The target is a leucine-rich repeat domain-containing protein from Cyanophyceae.

Target sequence: MTAQEVLELIQRAKDERAWELDLSNKNLTEIPPEIAQLTSLPRLDLGHNQIREIPEALAQLTSLQGLYLNNNQIRKIPGALAQLTSLRFLLLSNNPGDLRRNNIPARQSLCRRIRQAINGTLSKRKSPARNQQR

Starting nanobody, numbered sequentially rather than by an antibody scheme: QVQLQESGGGLVQAGGSLRLSCAASGSTISDYIMGWYRQAPGKQRELLASINPNGKTDYADSVKDRFTISRDNAKNTVYLQINSLKPEDTAVYYCNSRLIPEYGKPEDYWGQGTQVTVSS

Every structure and every effect on binding described here is predicted by computation, not measured.

## Round 1: G104D+K105H

Both replacements fall in the binder's CDR3, where G104 makes a backbone hydrogen bond to target R43 and K105 grazes target W19. The pair is predicted to weaken binding sharply, and no reliable pose emerges. Glycine may allow a backbone shape that aspartate resists, although the histidine could also be responsible.

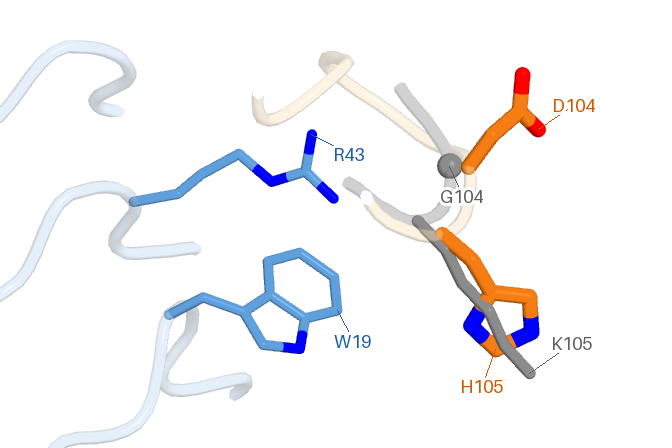
G104D+K105H laid onto the template's pose near target W19 and R43, with old side chains gray, new ones orange and target residues blue. Dashes in these pictures mark polar contacts in a single prediction; the description keeps to bonds found in a majority of the models.

## Round 2: D31G+Y103L

In the starting design, still the template, D31 of CDR1 rests against target R88, while Y103 of CDR3 brushes target R43, Y68 and R134. The variant ranks far lower. G31 hardly reaches R88, L103 keeps only a faint touch on R43, and contacts shift elsewhere in CDR2 and CDR3. Losing an acid beside an arginine may be costly, as may losing the aromatic ring.

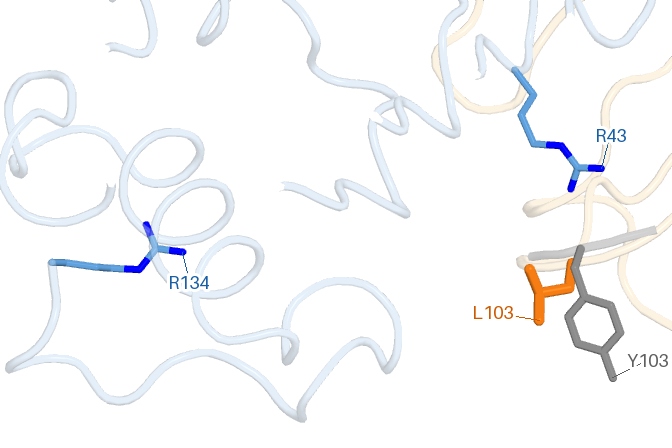
Y103L with target R43 and R134.

## Round 3: N54K+I100R

N54 in CDR2 hydrogen-bonds to the backbone of target T62. I100 in CDR3 nestles against target P42, R43 and Q65, and its backbone bonds to R88. A large predicted loss follows, with no dependable binding mode. Arginine at 100 would bring positive charge between two target arginines, a plausible penalty, though N54K may add its own.

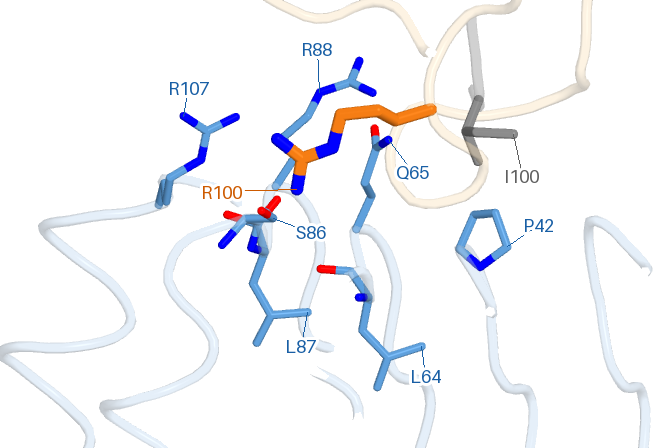
I100R laid onto the template's pose, near target P42, Q65, R88 and their neighbors.

## Round 4: N54Q+Y103E

These replacements lengthen the amide that bonds to target T62 and put an acid in place of the tyrosine skimming R43, Y68 and R134. The design underperforms in silico. Q54 lies against target T85 and S86 instead, and E103 scarcely meets R43. Binder N52 switches its hydrogen bond from S63 to S86, while K56 loses T39 and I100 loses its packing on R43. The longer amide may push CDR2 out of register.

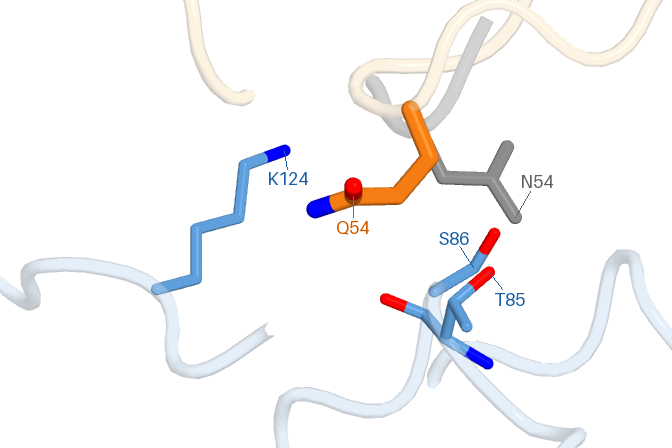
N54Q with target T85, S86 and K124, the old binder laid onto the new pose.

## Round 5: D58G+R98L

D58 in CDR2 forms a salt bridge with target R17, and R98 in CDR3 has only a glancing contact with W19. Binding is predicted to weaken greatly, and the complex cannot be placed with confidence. Glycine cannot make the salt bridge, but R98 might also matter by supporting its own loop.

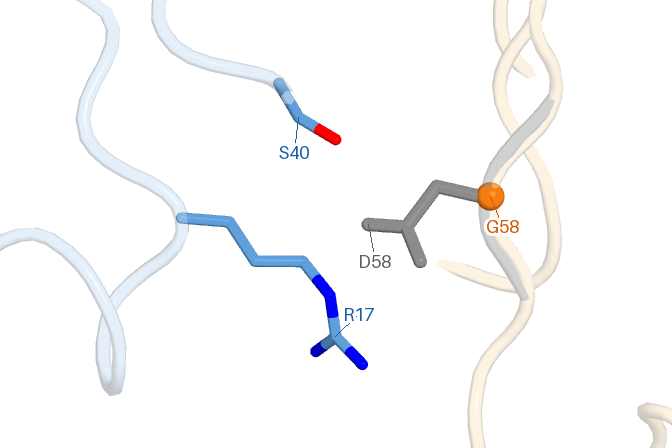
D58G laid onto the template's pose, beside target R17 and S40.

## Round 6: N52H+E107D

N52 in CDR2 hydrogen-bonds to target S63, whereas E107 in CDR3 has no persistent target contact. This pair ranks higher and becomes the template. H52 packs against both S40 and S63, and binder Y103 now leans on target R125. D107 stays clear of the target. The imidazole ring may fill the space between the serines better than an amide, though an indirect effect of E107D remains possible.

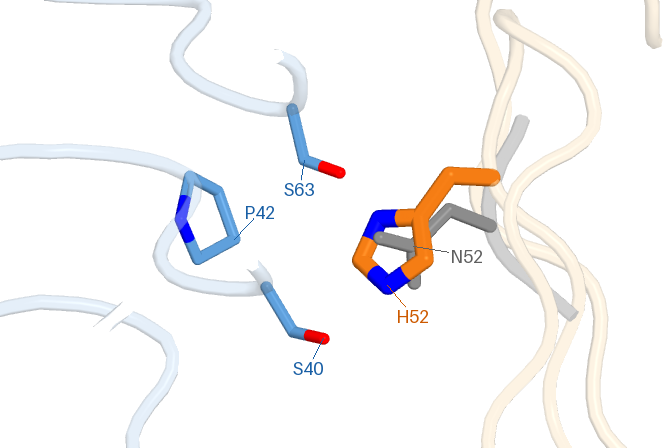
N52H with target S40, P42 and S63.

## Round 7: R98L+K105Y

In the new template, binder K105 lies against target W19, which R98 only grazes. The result is a steep predicted loss with no credible pose. R98L has now appeared in two poor variants, which casts suspicion on it, but each carries a second replacement. Tyrosine may also fit beside the indole less readily than a flexible lysine chain.

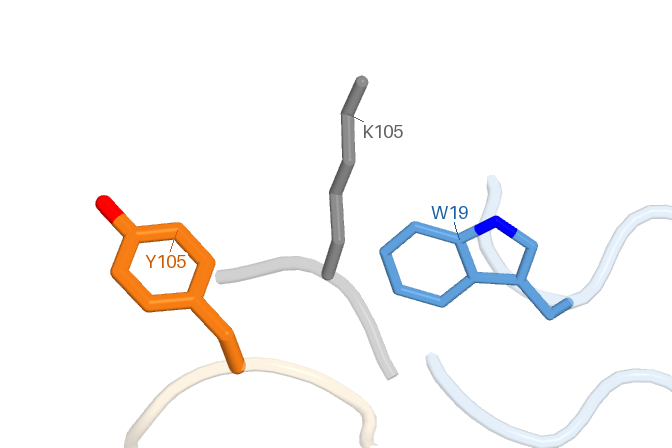
K105Y laid onto the template's pose, next to target W19.

## Round 8: Y103D+G104W

Binder Y103 rests on target R125, and G104 supplies a backbone hydrogen bond to R43. The variant falls far below the template in silico and finds no settled pose. As in round 1, a side chain at 104 may distort the turn, and aspartate also removes the broad packing surface at 103.

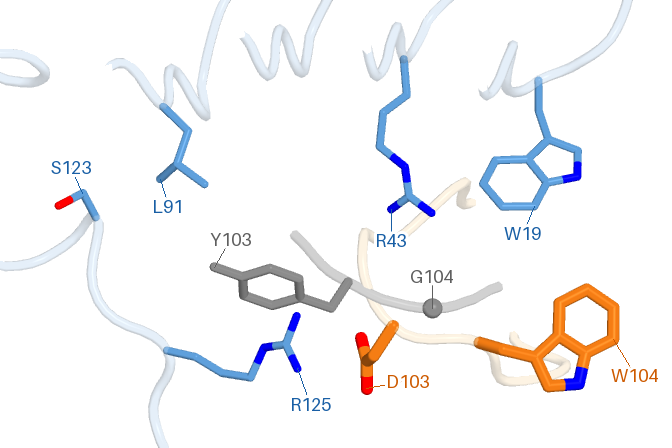
Y103D+G104W laid onto the template's pose, with target W19, R43, L91, S123 and R125.

## Round 9: I100E+E102P

Binder I100 now contacts target W19 as well as P42, R43, Q65 and R88. E102 packs against target F89 and bonds to Y68 through its backbone. Together the replacements are predicted to weaken binding severely, leaving the pose uncertain. Despite the nearby arginines, glutamate may be a poor substitute for nonpolar packing, and proline restricts the backbone and removes its NH.

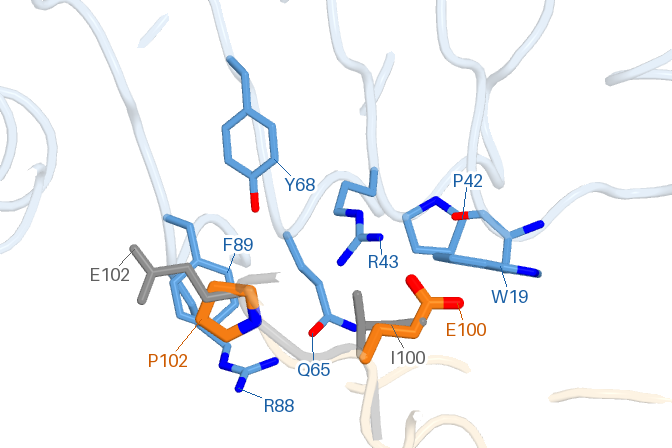
I100E+E102P laid onto the template's pose, among target W19, P42, R43, Q65, Y68, R88 and F89.

## Round 10: D58Q+R98N

Binder D58 pairs with target R17 and, in this template, also hydrogen-bonds to S40. R98 remains at the fringe of W19. The design ranks much lower, without a trustworthy pose. Glutamine can form hydrogen bonds but lacks aspartate's charge and short reach. As in round 5, positions 58 and 98 change together, so their effects cannot be separated.

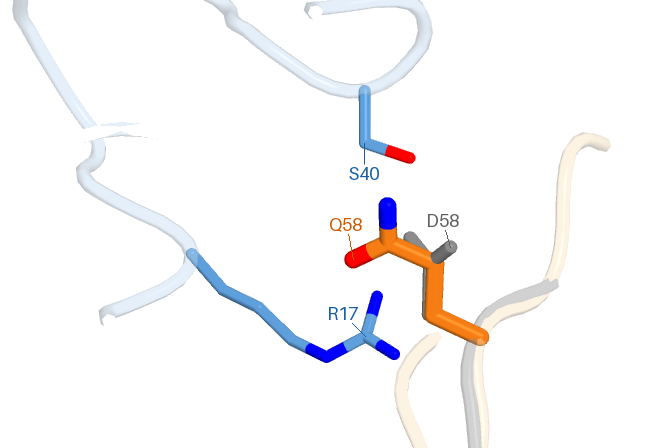
D58Q laid onto the template's pose, beside target R17 and S40.

## Round 11: I100K+E102I

The binder's isoleucine against target P42, R43 and Q65 becomes lysine, and its glutamate against F89 becomes isoleucine. The predicted loss is large, and no pose is convincing. Three charged residues at 100 have now accompanied the same outcome, suggesting a need for nonpolar packing. Branching at 102 could also disturb the backbone bond to Y68.

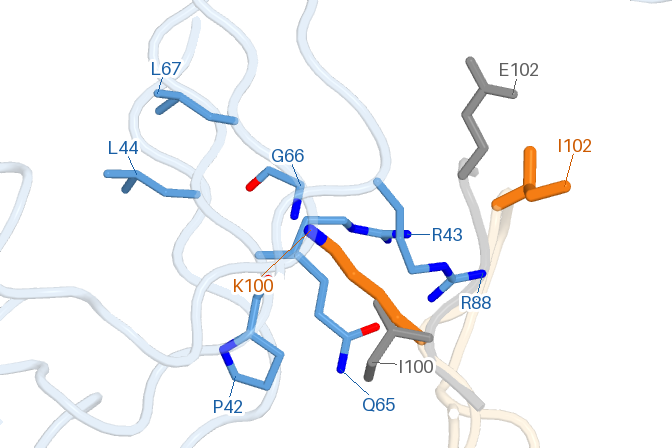
I100K+E102I laid onto the template's pose, near target P42, R43, Q65, R88 and adjacent residues.

## Round 12: E102M+Y103Q

Binder E102 engages target Y68 and F89, and Y103 lies on R125. Predicted binding is essentially unchanged, and the template stays. M102 preserves the backbone bond and F89 packing and adds target Q132, while Q103 only brushes R43. Position 102 apparently can do without its charge when a long, unbranched chain remains, although a gain there could mask a loss at 103.

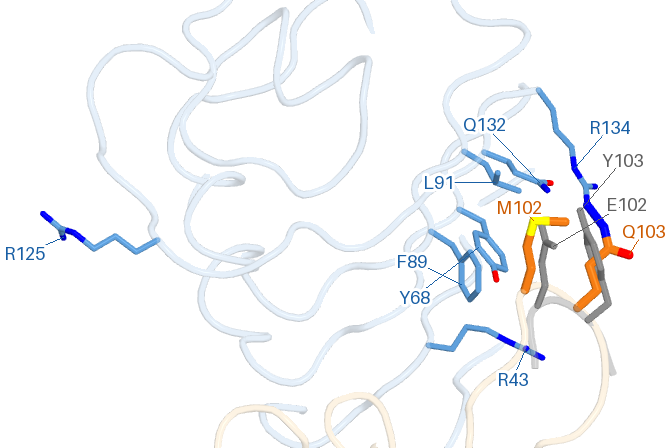
E102M+Y103Q with target R43, Y68, F89, L91, R125, Q132 and R134.

## Round 13: K56R+I100Q

K56 in CDR2 lies along target T39 and S40, while I100 sits amid W19, P42, R43, Q65 and R88. This combination underperforms badly in silico and yields no reliable complex. Glutamine is neutral, so the trouble at 100 may be polarity or shape rather than charge alone. The bulkier arginine at 56 could contribute too.

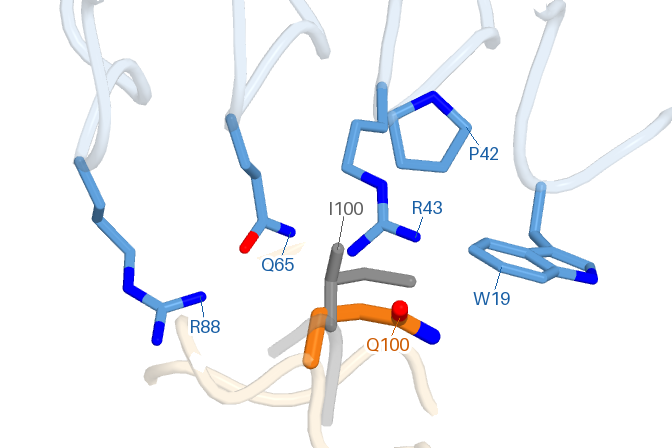
I100Q laid onto the template's pose, among target W19, P42, R43, Q65 and R88.

## Round 14: P53I+Y59D

In CDR2, P53 just reaches target Q65, and Y59 makes a backbone hydrogen bond to R17. The pair is predicted to strengthen binding, and both replacements enter the template. I53 packs against Q65 and S86, while D59 touches R17 only lightly and binder K56 loses its packing on S40. Isoleucine's greater reach is a likely contributor, though aspartate may also complement this arginine-rich surface.

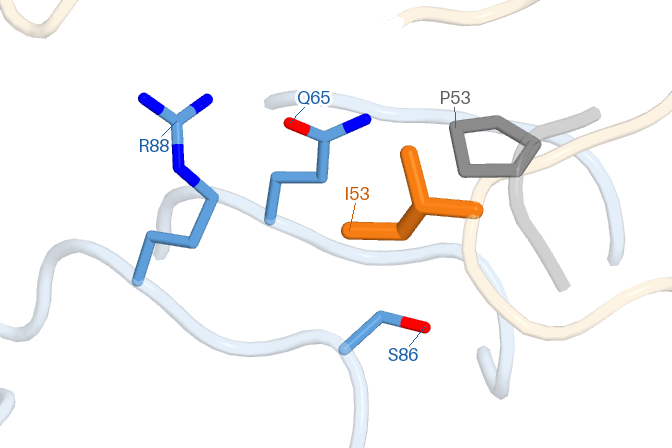
P53I with target Q65, S86 and R88.

## Round 15: P101R+Y103W

In CDR3, P101 bonds through its backbone to target R43, and Y103 now only skims R43 and K126. The outcome is a predicted gain, and both replacements are kept. R101 retains the backbone bond, while W103 packs against target Y68, L91 and Q132. The larger indole probably covers the hydrophobic strand surface better than tyrosine does, but its share cannot be separated from that of P101R.

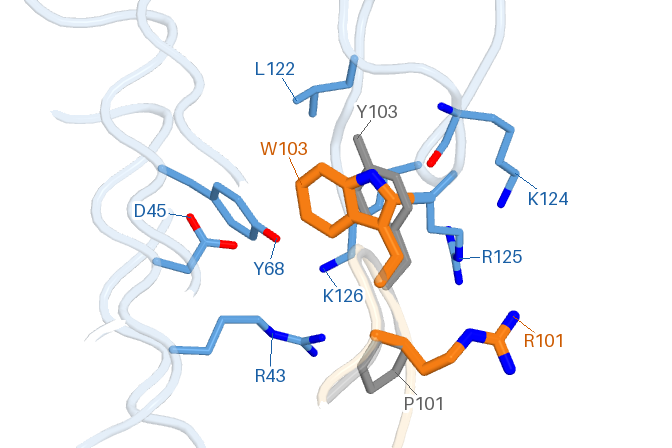
P101R+Y103W with target R43, D45, Y68, L122, K124, R125 and K126.

## What the predictions favor

The best design combines N52H+P53I+Y59D+P101R+Y103W+E107D. It ranks far above the start and has a confidently predicted interface.

Final sequence: QVQLQESGGGLVQAGGSLRLSCAASGSTISDYIMGWYRQAPGKQRELLASIHINGKTDDADSVKDRFTISRDNAKNTVYLQINSLKPEDTAVYYCNSRLIREWGKPDDYWGQGTQVTVSS

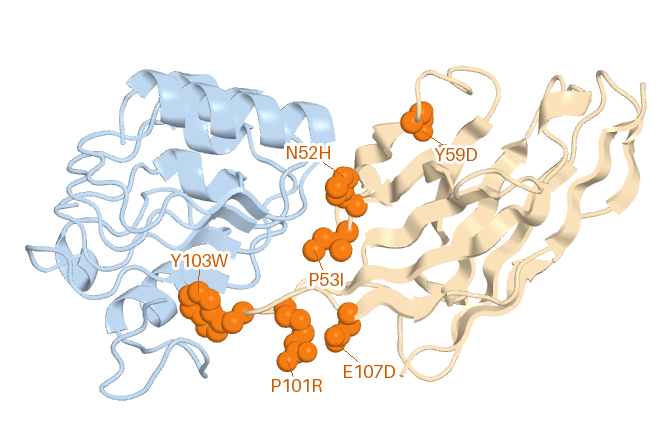
The final complex, with the target pale blue, the binder pale orange and side chains that differ from the start as orange spheres.

The predictions favor a CDR3 held by backbone hydrogen bonds, from binder 100 to target R88, from 101 and 104 to R43, and from 102 to Y68. The preferred side chains are isoleucine at 100 against P42, R43 and Q65, a long unbranched residue at 102 over F89, tryptophan at 103 over Y68 and L91, and glycine at 104. Binder K105 and P106 cover target W19, and I33 in CDR1 rests on P42.

In CDR2, the models favor histidine at 52 against target S40 and S63, and isoleucine at 53 against Q65 and S86. They also favor keeping N54 for the T62 backbone, K56 for T39 and S40, and D58, which bonds to S40 in the final model, where the contact to R17 comes from the backbone of D59.

The predictions argue against polar or charged residues at binder 100, proline or isoleucine at 102, a side chain at 104, longer residues at 54, and replacing D58 or R98. Every replacement was tested as part of a pair, so these preferences for individual positions remain inferences.